User: The target is the NUDIX-family ADP-ribose pyrophosphatase YjhB: MSVRVTGVVIEDGHVLLLDQDTGGGRSWSLPGGKVEAGETLAGALVREMREETGAEVEVGRLLYVCDHVPAGVVHITFEARRVGGVLGDVAGTDTRPIRAVAFVALADLPGLGFGERFVELARAGFPGAGSYMGEKAAIGL

The starting design is a 67-residue minibinder: QPNIRVNISRKNGGSVTIEAKTPEELKKLLIQELAKALGLDLSNLADFYDDFEDFSIEEIIRLLEEQ

The predicted pose of the binder on its target:
């Protein structure tokens, strides 16, 4: 089993997203990635946020834990708060090309392929934060 | 480049044919079919693709055939 962390940064009703060349379906996603050997969950999220968005963040509440059984992955979603950095300053990353980093209005997420359930949860302030929620589809991700 | 064509017969009796120019494109299309076969919402396909990063094409085909 591997662990992947993602971060939800919301400012003024807008969530921080990445637009990447994935070659499949939706290209917009929450920033995050695989936890590497020797990292804490929070440390991995801080690193991924810097690498993918240029943002410096403080990790906040654990929001939800989900699994992806066919892939053998545990997904852990955290709330995070931007405390510095320059959005989009990700030149020199060795990973997948990032086309954009943007704050996107919650109301626009379904048009970008996010499930309505995620929007509902975000608008409600992520009720039941800290819960196991089953598969990622249960939270609209 | 020559096209790569794969026909997958699913356990439940359906089949699908996928054609791609590269093994990388083929893998992405197969993962998309797996998401559909699992009944998953397409809202977060980027993360879904990343979850299979270490899987071979054959492993993904096997998962899809089992659907």
């Amino acid at each position: 089993m591997s662990v992947r962390v993602t971060g939800v940064v919301i400012e003024d009703g807008h969530v921080l997203l990445l637009d990447q060349d994935t070659g499949g379906g939706r290209s917009w996603s929450l920033p995050g990635g695989k936890v590497e050997a020797g990292e804490t969950l929070a440390g991995a999220l801080v690193r991924e946020m810097r690498e993918e968005t240029g943002a410096e963040v403080e990790v906040g509440r654990l929001l939800y834990v989900c699994d992806h059984v066919p892939a053998g992955v545990v997904h852990i979603t955290f709330e995070a708060r931007r405390v510095g950095g320059v959005l989009g300053d990700v030149a020199g990353t060795d990973t997948r090309p990032i086309r954009a980093v943007a704050f996107v209005a919650l109301a626009d997420l379904p048009g970008l392929g996010f499930g309505e359930r995620f929007v509902e949860l975000a608008r409600a302030g992520f009720p039941g934060a800290g819960s196991y929620m089953g598969e990622k589809a249960a939270i609209g991700l | 480049q020559p096209n790569i064509r794969v026909n997958i017969s699913r356990k439940n009796g359906g089949s699908v044919t996928i054609e791609a120019k590269t093994p990388e494109e083929l893998k992405k299309l197969l993962i998309q079919e797996l998401a559909k076969a699992l009944g998953l919402d397409l809202s977060n396909l980027a993360d879904f693709y990343d979850d299979f990063e270490d899987f071979s094409i054959e492993e993904i085909i096997r998962l899809l055939e089992e659907q």

How does it sit on the target?

Reply: It has no reliable predicted placement. All structures and binding effects here are computed estimates, untested by experiment.

User: What does Y49F/F52W/F55Y do to the binder?

Reply: These loop residues have no assignable contacts, and the mutant scores below the start. Exchanging aromatic rings leaves its placement uncertain.

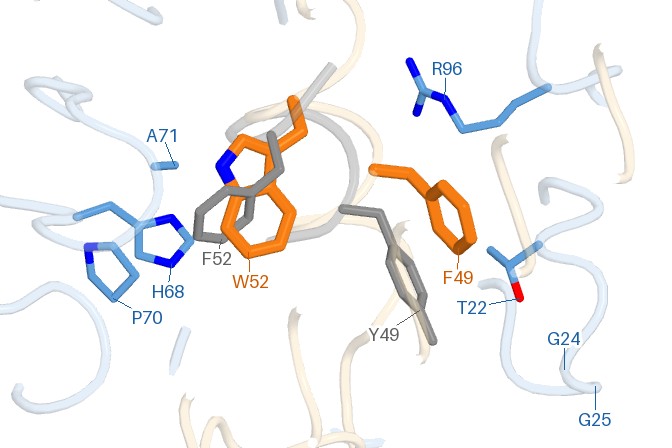
F52W and Y49F (old side chains gray, new orange), with target H68, P70 and R96 in blue. Dashes in these pictures mark polar contacts in a single prediction; the description keeps to bonds found in a majority of the models.

User: And S43G/D51E/F55Y?

Reply: Also in the loop, without known partners, these give a poorer predicted binder. No dependable pose emerges to explain why.

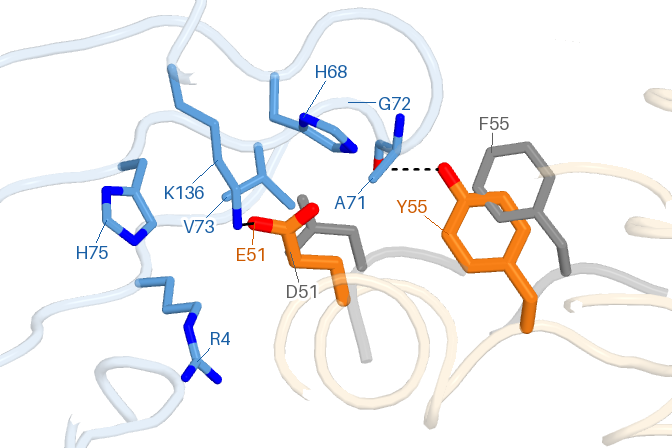
D51E and F55Y, with target R4, H75 and K136.

User: What about D47E/F52Y/L63A?

Reply: This changes the loop and helix 2, again without established contacts. It scores below the start and remains unplaced.

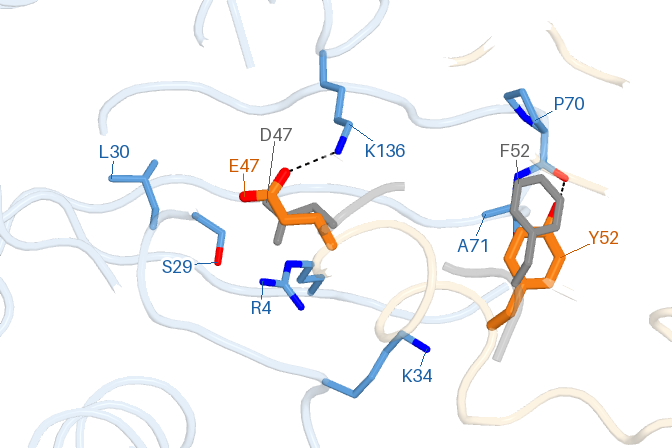
D47E and F52Y, with target K34, P70 and K136.

User: S43A/N44A/D51Y?

Reply: These polar loop residues have no defined partners. Predicted binding weakens, and the pose stays unresolved.

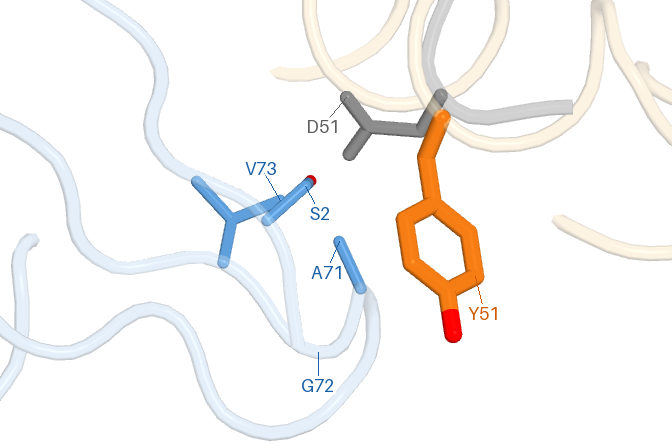
D51Y, with target A71 and V73, the old binder overlaid on the new pose.

User: L40F/L42P/F52Y?

Reply: These loop positions also lack defined partners. The mutant scores above the start and becomes the template, the design that further substitutions build on. Binder F40 rests against target H68, E135 and A137, while Y52 hydrogen-bonds to target H68 and contacts P70 and A71. Binder P42 has no consistent partner but may stiffen the loop. The tyrosine hydroxyl plausibly helps, though F52Y is insufficient alongside D47E/L63A.

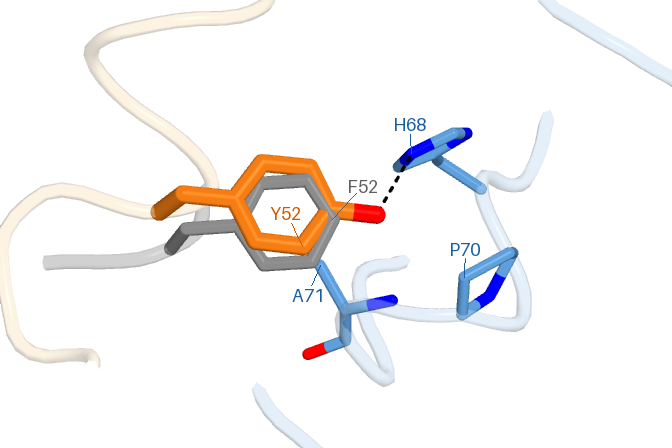
F52Y, with target H68, P70 and A71.

User: How does K28A/L38M/A46R fare on that template?

Reply: In helix 1, K28 lies against target G23 and G24, and L38 against P70. Loop residue A46 makes a backbone hydrogen bond to target S27. The mutant is a better predicted binder and becomes the template. A28 only grazes the glycines, M38 keeps target P70, and R46 meets target S29. Binder E53 gains salt bridges to target R4 and K34, which may explain the gain, though no single substitution can be credited.

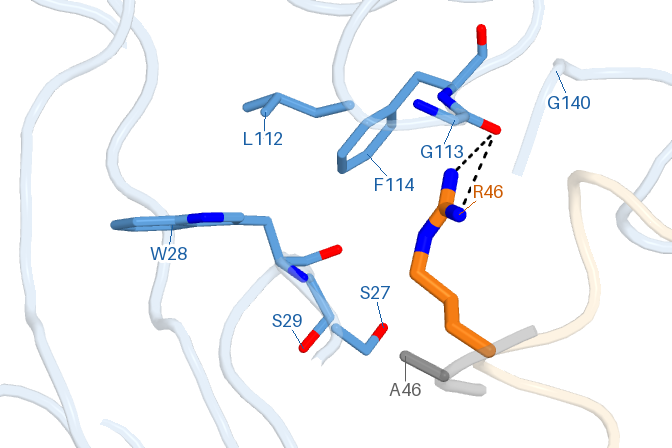
A46R, with target S27, W28 and S29.

User: F40E/R46A/D47S?

Reply: F40 contacts target H68 and E135, R46 touches target S29, and D47 forms a salt bridge with target K136. The mutant is predicted to bind more weakly. A46 makes little contact, and S47 hydrogen-bonds to K136. E40 brings a negative charge close to E135, a likely source of repulsion.

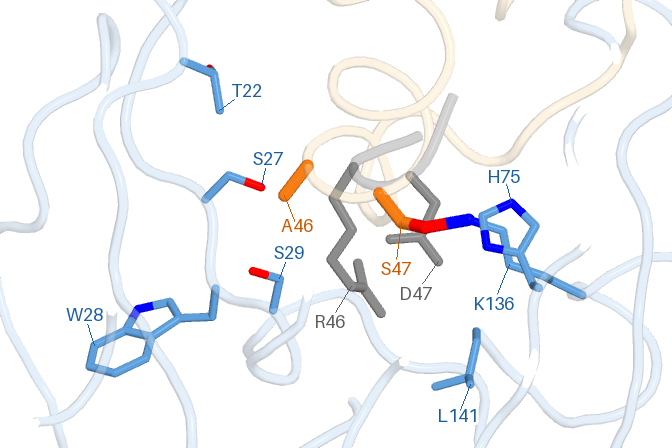
R46A and D47S, with target S29 and K136.

User: R46A/F48V/Y52F?

Reply: R46 meets target S29, while F48 and Y52 both lean on target H68, Y52 with a hydrogen bond. This scores far below the template and loses its defined pose. Removing both a ring and a hydroxyl probably undermines the hold on H68.

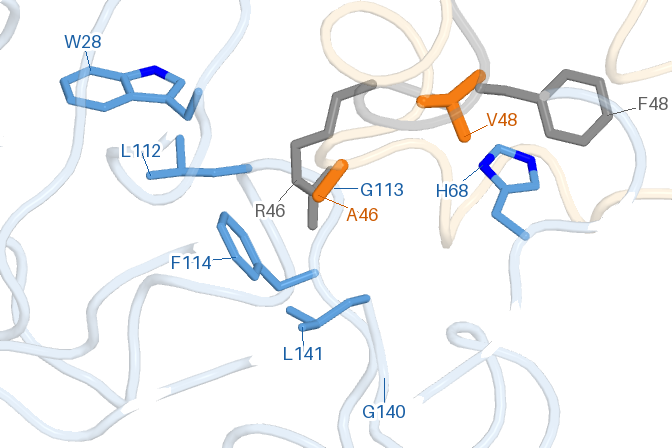
R46A and F48V, with target W28, H68 and F114.

User: M38L/R46I/E53Q?

Reply: M38 touches target P70, R46 touches target S29, and E53 pairs with target R4, K34 and R96. The result is a poorer predicted binder. L38 keeps P70 and I46 spreads over target W28, S29, G113 and F114, but neutral Q53 disengages. The lost salt bridges seem to outweigh the added packing.

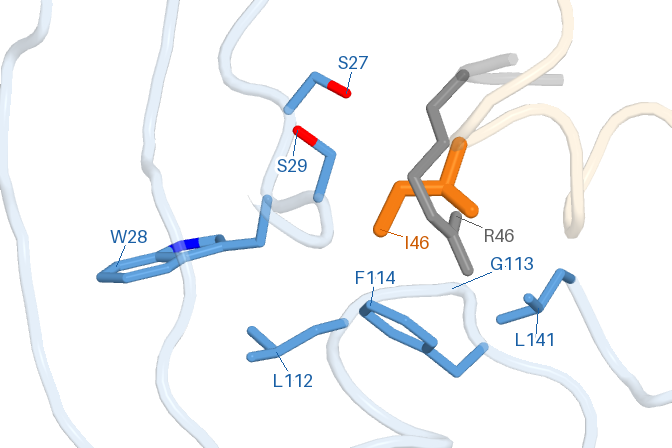
R46I, with target W28, S29, G113 and F114.

User: S43A/R46P/Y49Q?

Reply: S43 brushes target G113, R46 contacts target S29, and Y49 lies on target G24. This mutant scores above the template and replaces it. A43 and Q49 have no lasting partners, but the binder shifts, setting P46 against target K136 and A137. Binder F48 also reaches K136, D47 trades its salt bridge there for a backbone hydrogen bond, and M38 meets target H68 as F40 leaves it. Proline may favor a loop shape suited to this surface, although its effect is not isolated.

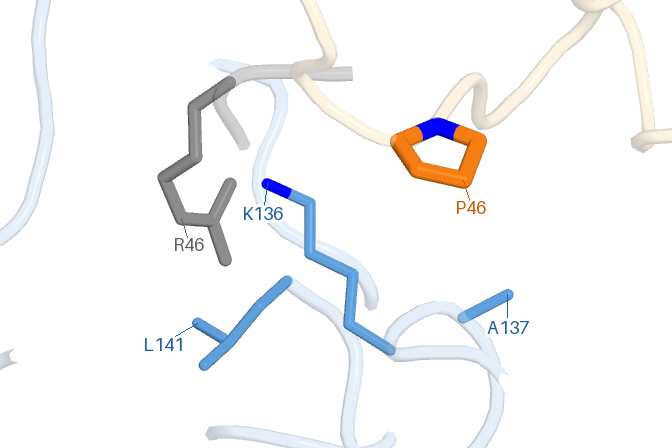
R46P, with target K136 and A137, the old binder overlaid on the new pose.

User: F40H/P46I/Y52L?

Reply: F40 and P46 cover target E135 through A137, and Y52 engages target H68, P70 and A71. Predicted binding is far weaker, with no reliable placement. Disturbing both patches together may be the cause.

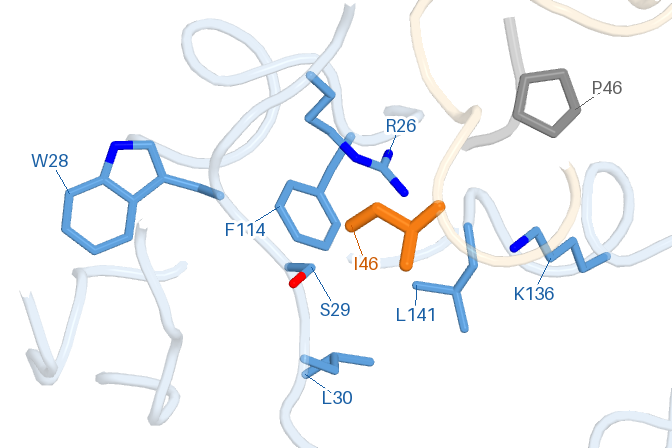
P46I, with target R26 and K136, the mutant overlaid on the template's pose.

User: E25A/E53P/L63A?

Reply: Helical residues E25 and L63 only skim target G23 and P70, respectively, whereas E53 pairs with target R4 and K34. This is a far poorer predicted binder, without a settled pose. E53P is the likeliest cause, since it removes a charge and constrains the backbone.

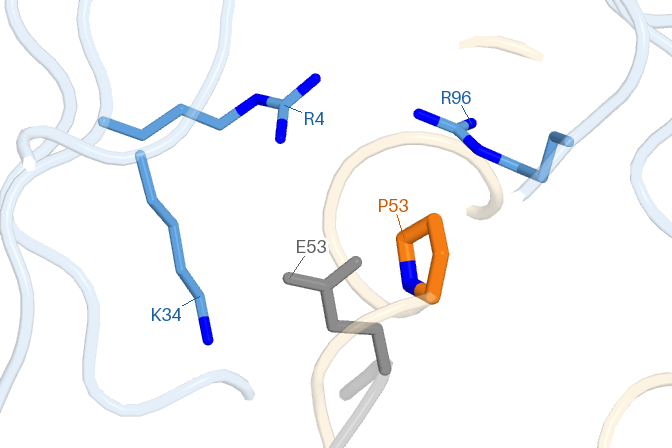
E53P, with target R4, K34 and R96.

User: Q32I/F40R/F48Y?

Reply: Q32 in helix 1 grazes target G24 and G25, F40 contacts target E135 and A137, and F48 contacts target H68 and K136. The mutant scores far below the template. Yet I32 meets G24, R40 pairs with E135, and Y48 hydrogen-bonds to H68. The pose shifts, taking binder M38 off H68 and P46 off K136 and A137, so the new bonds may come at the cost of more useful packing.

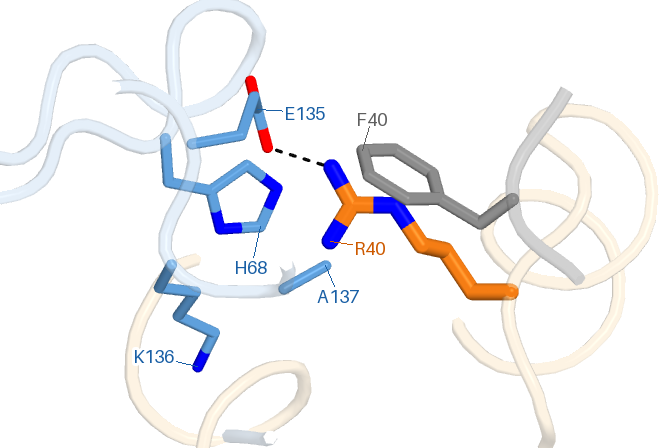
F40R, with target H68, E135 and A137.

User: N44Q/D50N/D51L?

Reply: N44 lightly touches target G113 through E116, and D50 forms salt bridges with target R4 and R96. D51 contacts target V73, hydrogen-bonds to H75 and pairs with K136. The mutant is predicted to bind much more weakly and cannot be placed reliably, probably because two acids facing basic residues are gone.

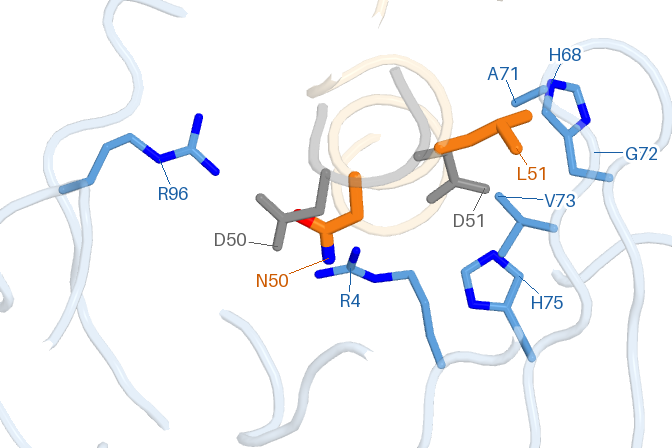
D51L and D50N, with target R4, H75 and R96, the mutant overlaid on the template's pose.

User: F40N/P46W/D47Y?

Reply: F40 and P46 sit along target E135 through A137, while D47 pairs with target R26 and makes a backbone hydrogen bond to K136. This scores far below the template. Y47 keeps that bond but lacks the charge, N40 scarcely reaches A137, and W46 lies on target S29 instead. Lost packing and the missing salt bridge may both contribute.

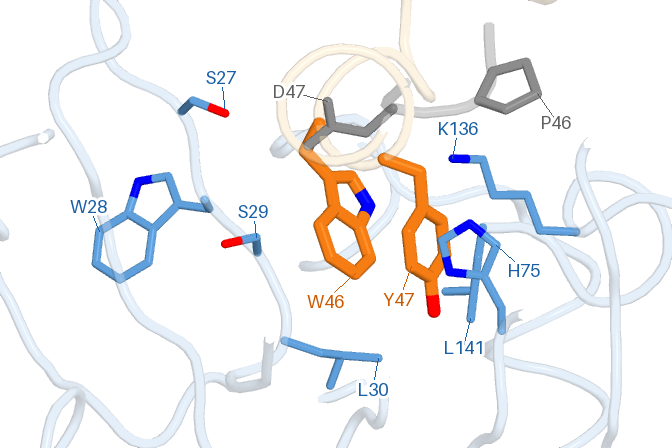
D47Y and P46W, with target S29, K136 and L141.

User: Q32A/L45N/F48M?

Reply: Q32 brushes target G24 and G25, L45 brushes target G113, and F48 rests on target H68 and K136. Predicted binding is weaker. A32 and N45 make little or no contact, M48 keeps only H68, and binder P46 leaves target K136 and A137 for R26. The phenyl ring may help hold the loop in position.

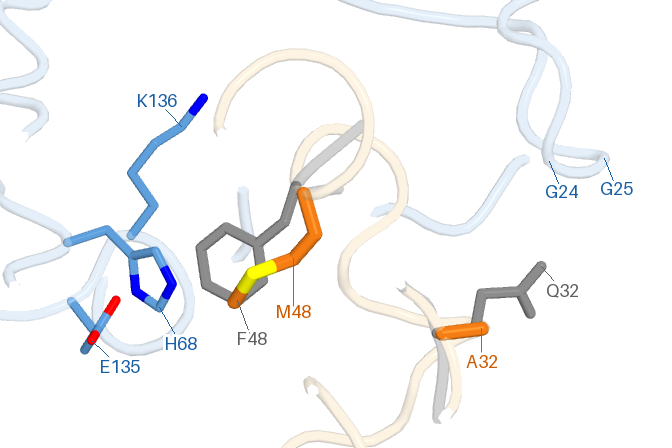
F48M and Q32A, with target G24, H68 and K136.

User: D47S/D50R/F55E?

Reply: D47 pairs with target R26, D50 with target R4 and R96, and F55 lies against target A71. The mutant is a much poorer predicted binder, with no dependable pose. Arginine facing arginines probably repels, and the other substitutions remove a salt bridge and a nonpolar contact.

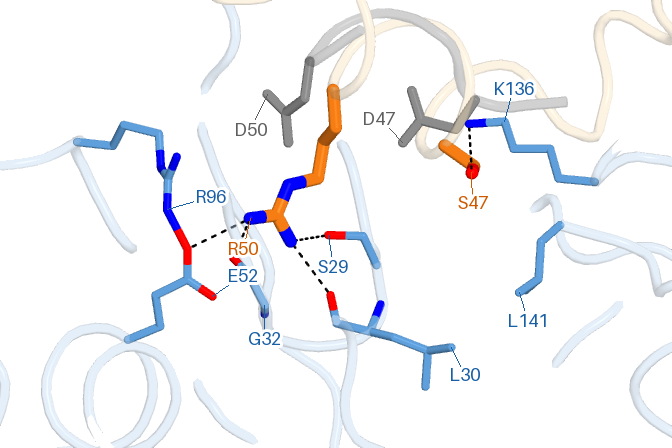
D50R and D47S, with target R96 and K136.

User: Which design is best overall?

Reply: The template carrying K28A/L38M/L40F/L42P/S43A/A46P/Y49Q/F52Y, which scores far above the start and has a confidently predicted interface: QPNIRVNISRKNGGSVTIEAKTPEELKALLIQELAKAMGFDPANLPDFQDDYEDFSIEEIIRLLEEQ

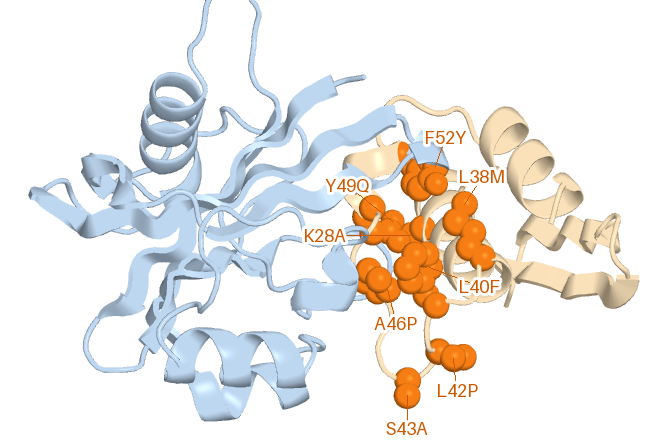
The final complex, with the target pale blue, the binder pale orange and side chains that differ from the start as orange spheres.

User: What does this target want from a binder?

Reply: The predictions favor a loop of acidic and aromatic residues, though the substitutions come in groups, so individual roles are inferred. The binder's acids meet the target's basic residues: D47 with R26, D50 with R4 and R96, D51 with K136, E53 with R4 and K34, and D54 with K34.

Binder M38, F48, Y52 and F55 supply nonpolar surface across target H68, P70 and A71, with Y52 adding a hydrogen bond to H68. Along target E135 through A137, the favored binder residues are phenylalanine at 40 and proline at 46.

The predictions disfavor combinations that neutralize or reverse the loop's acids, put polar or charged side chains at 40, or replace F48 or Y52, even when new contacts appear.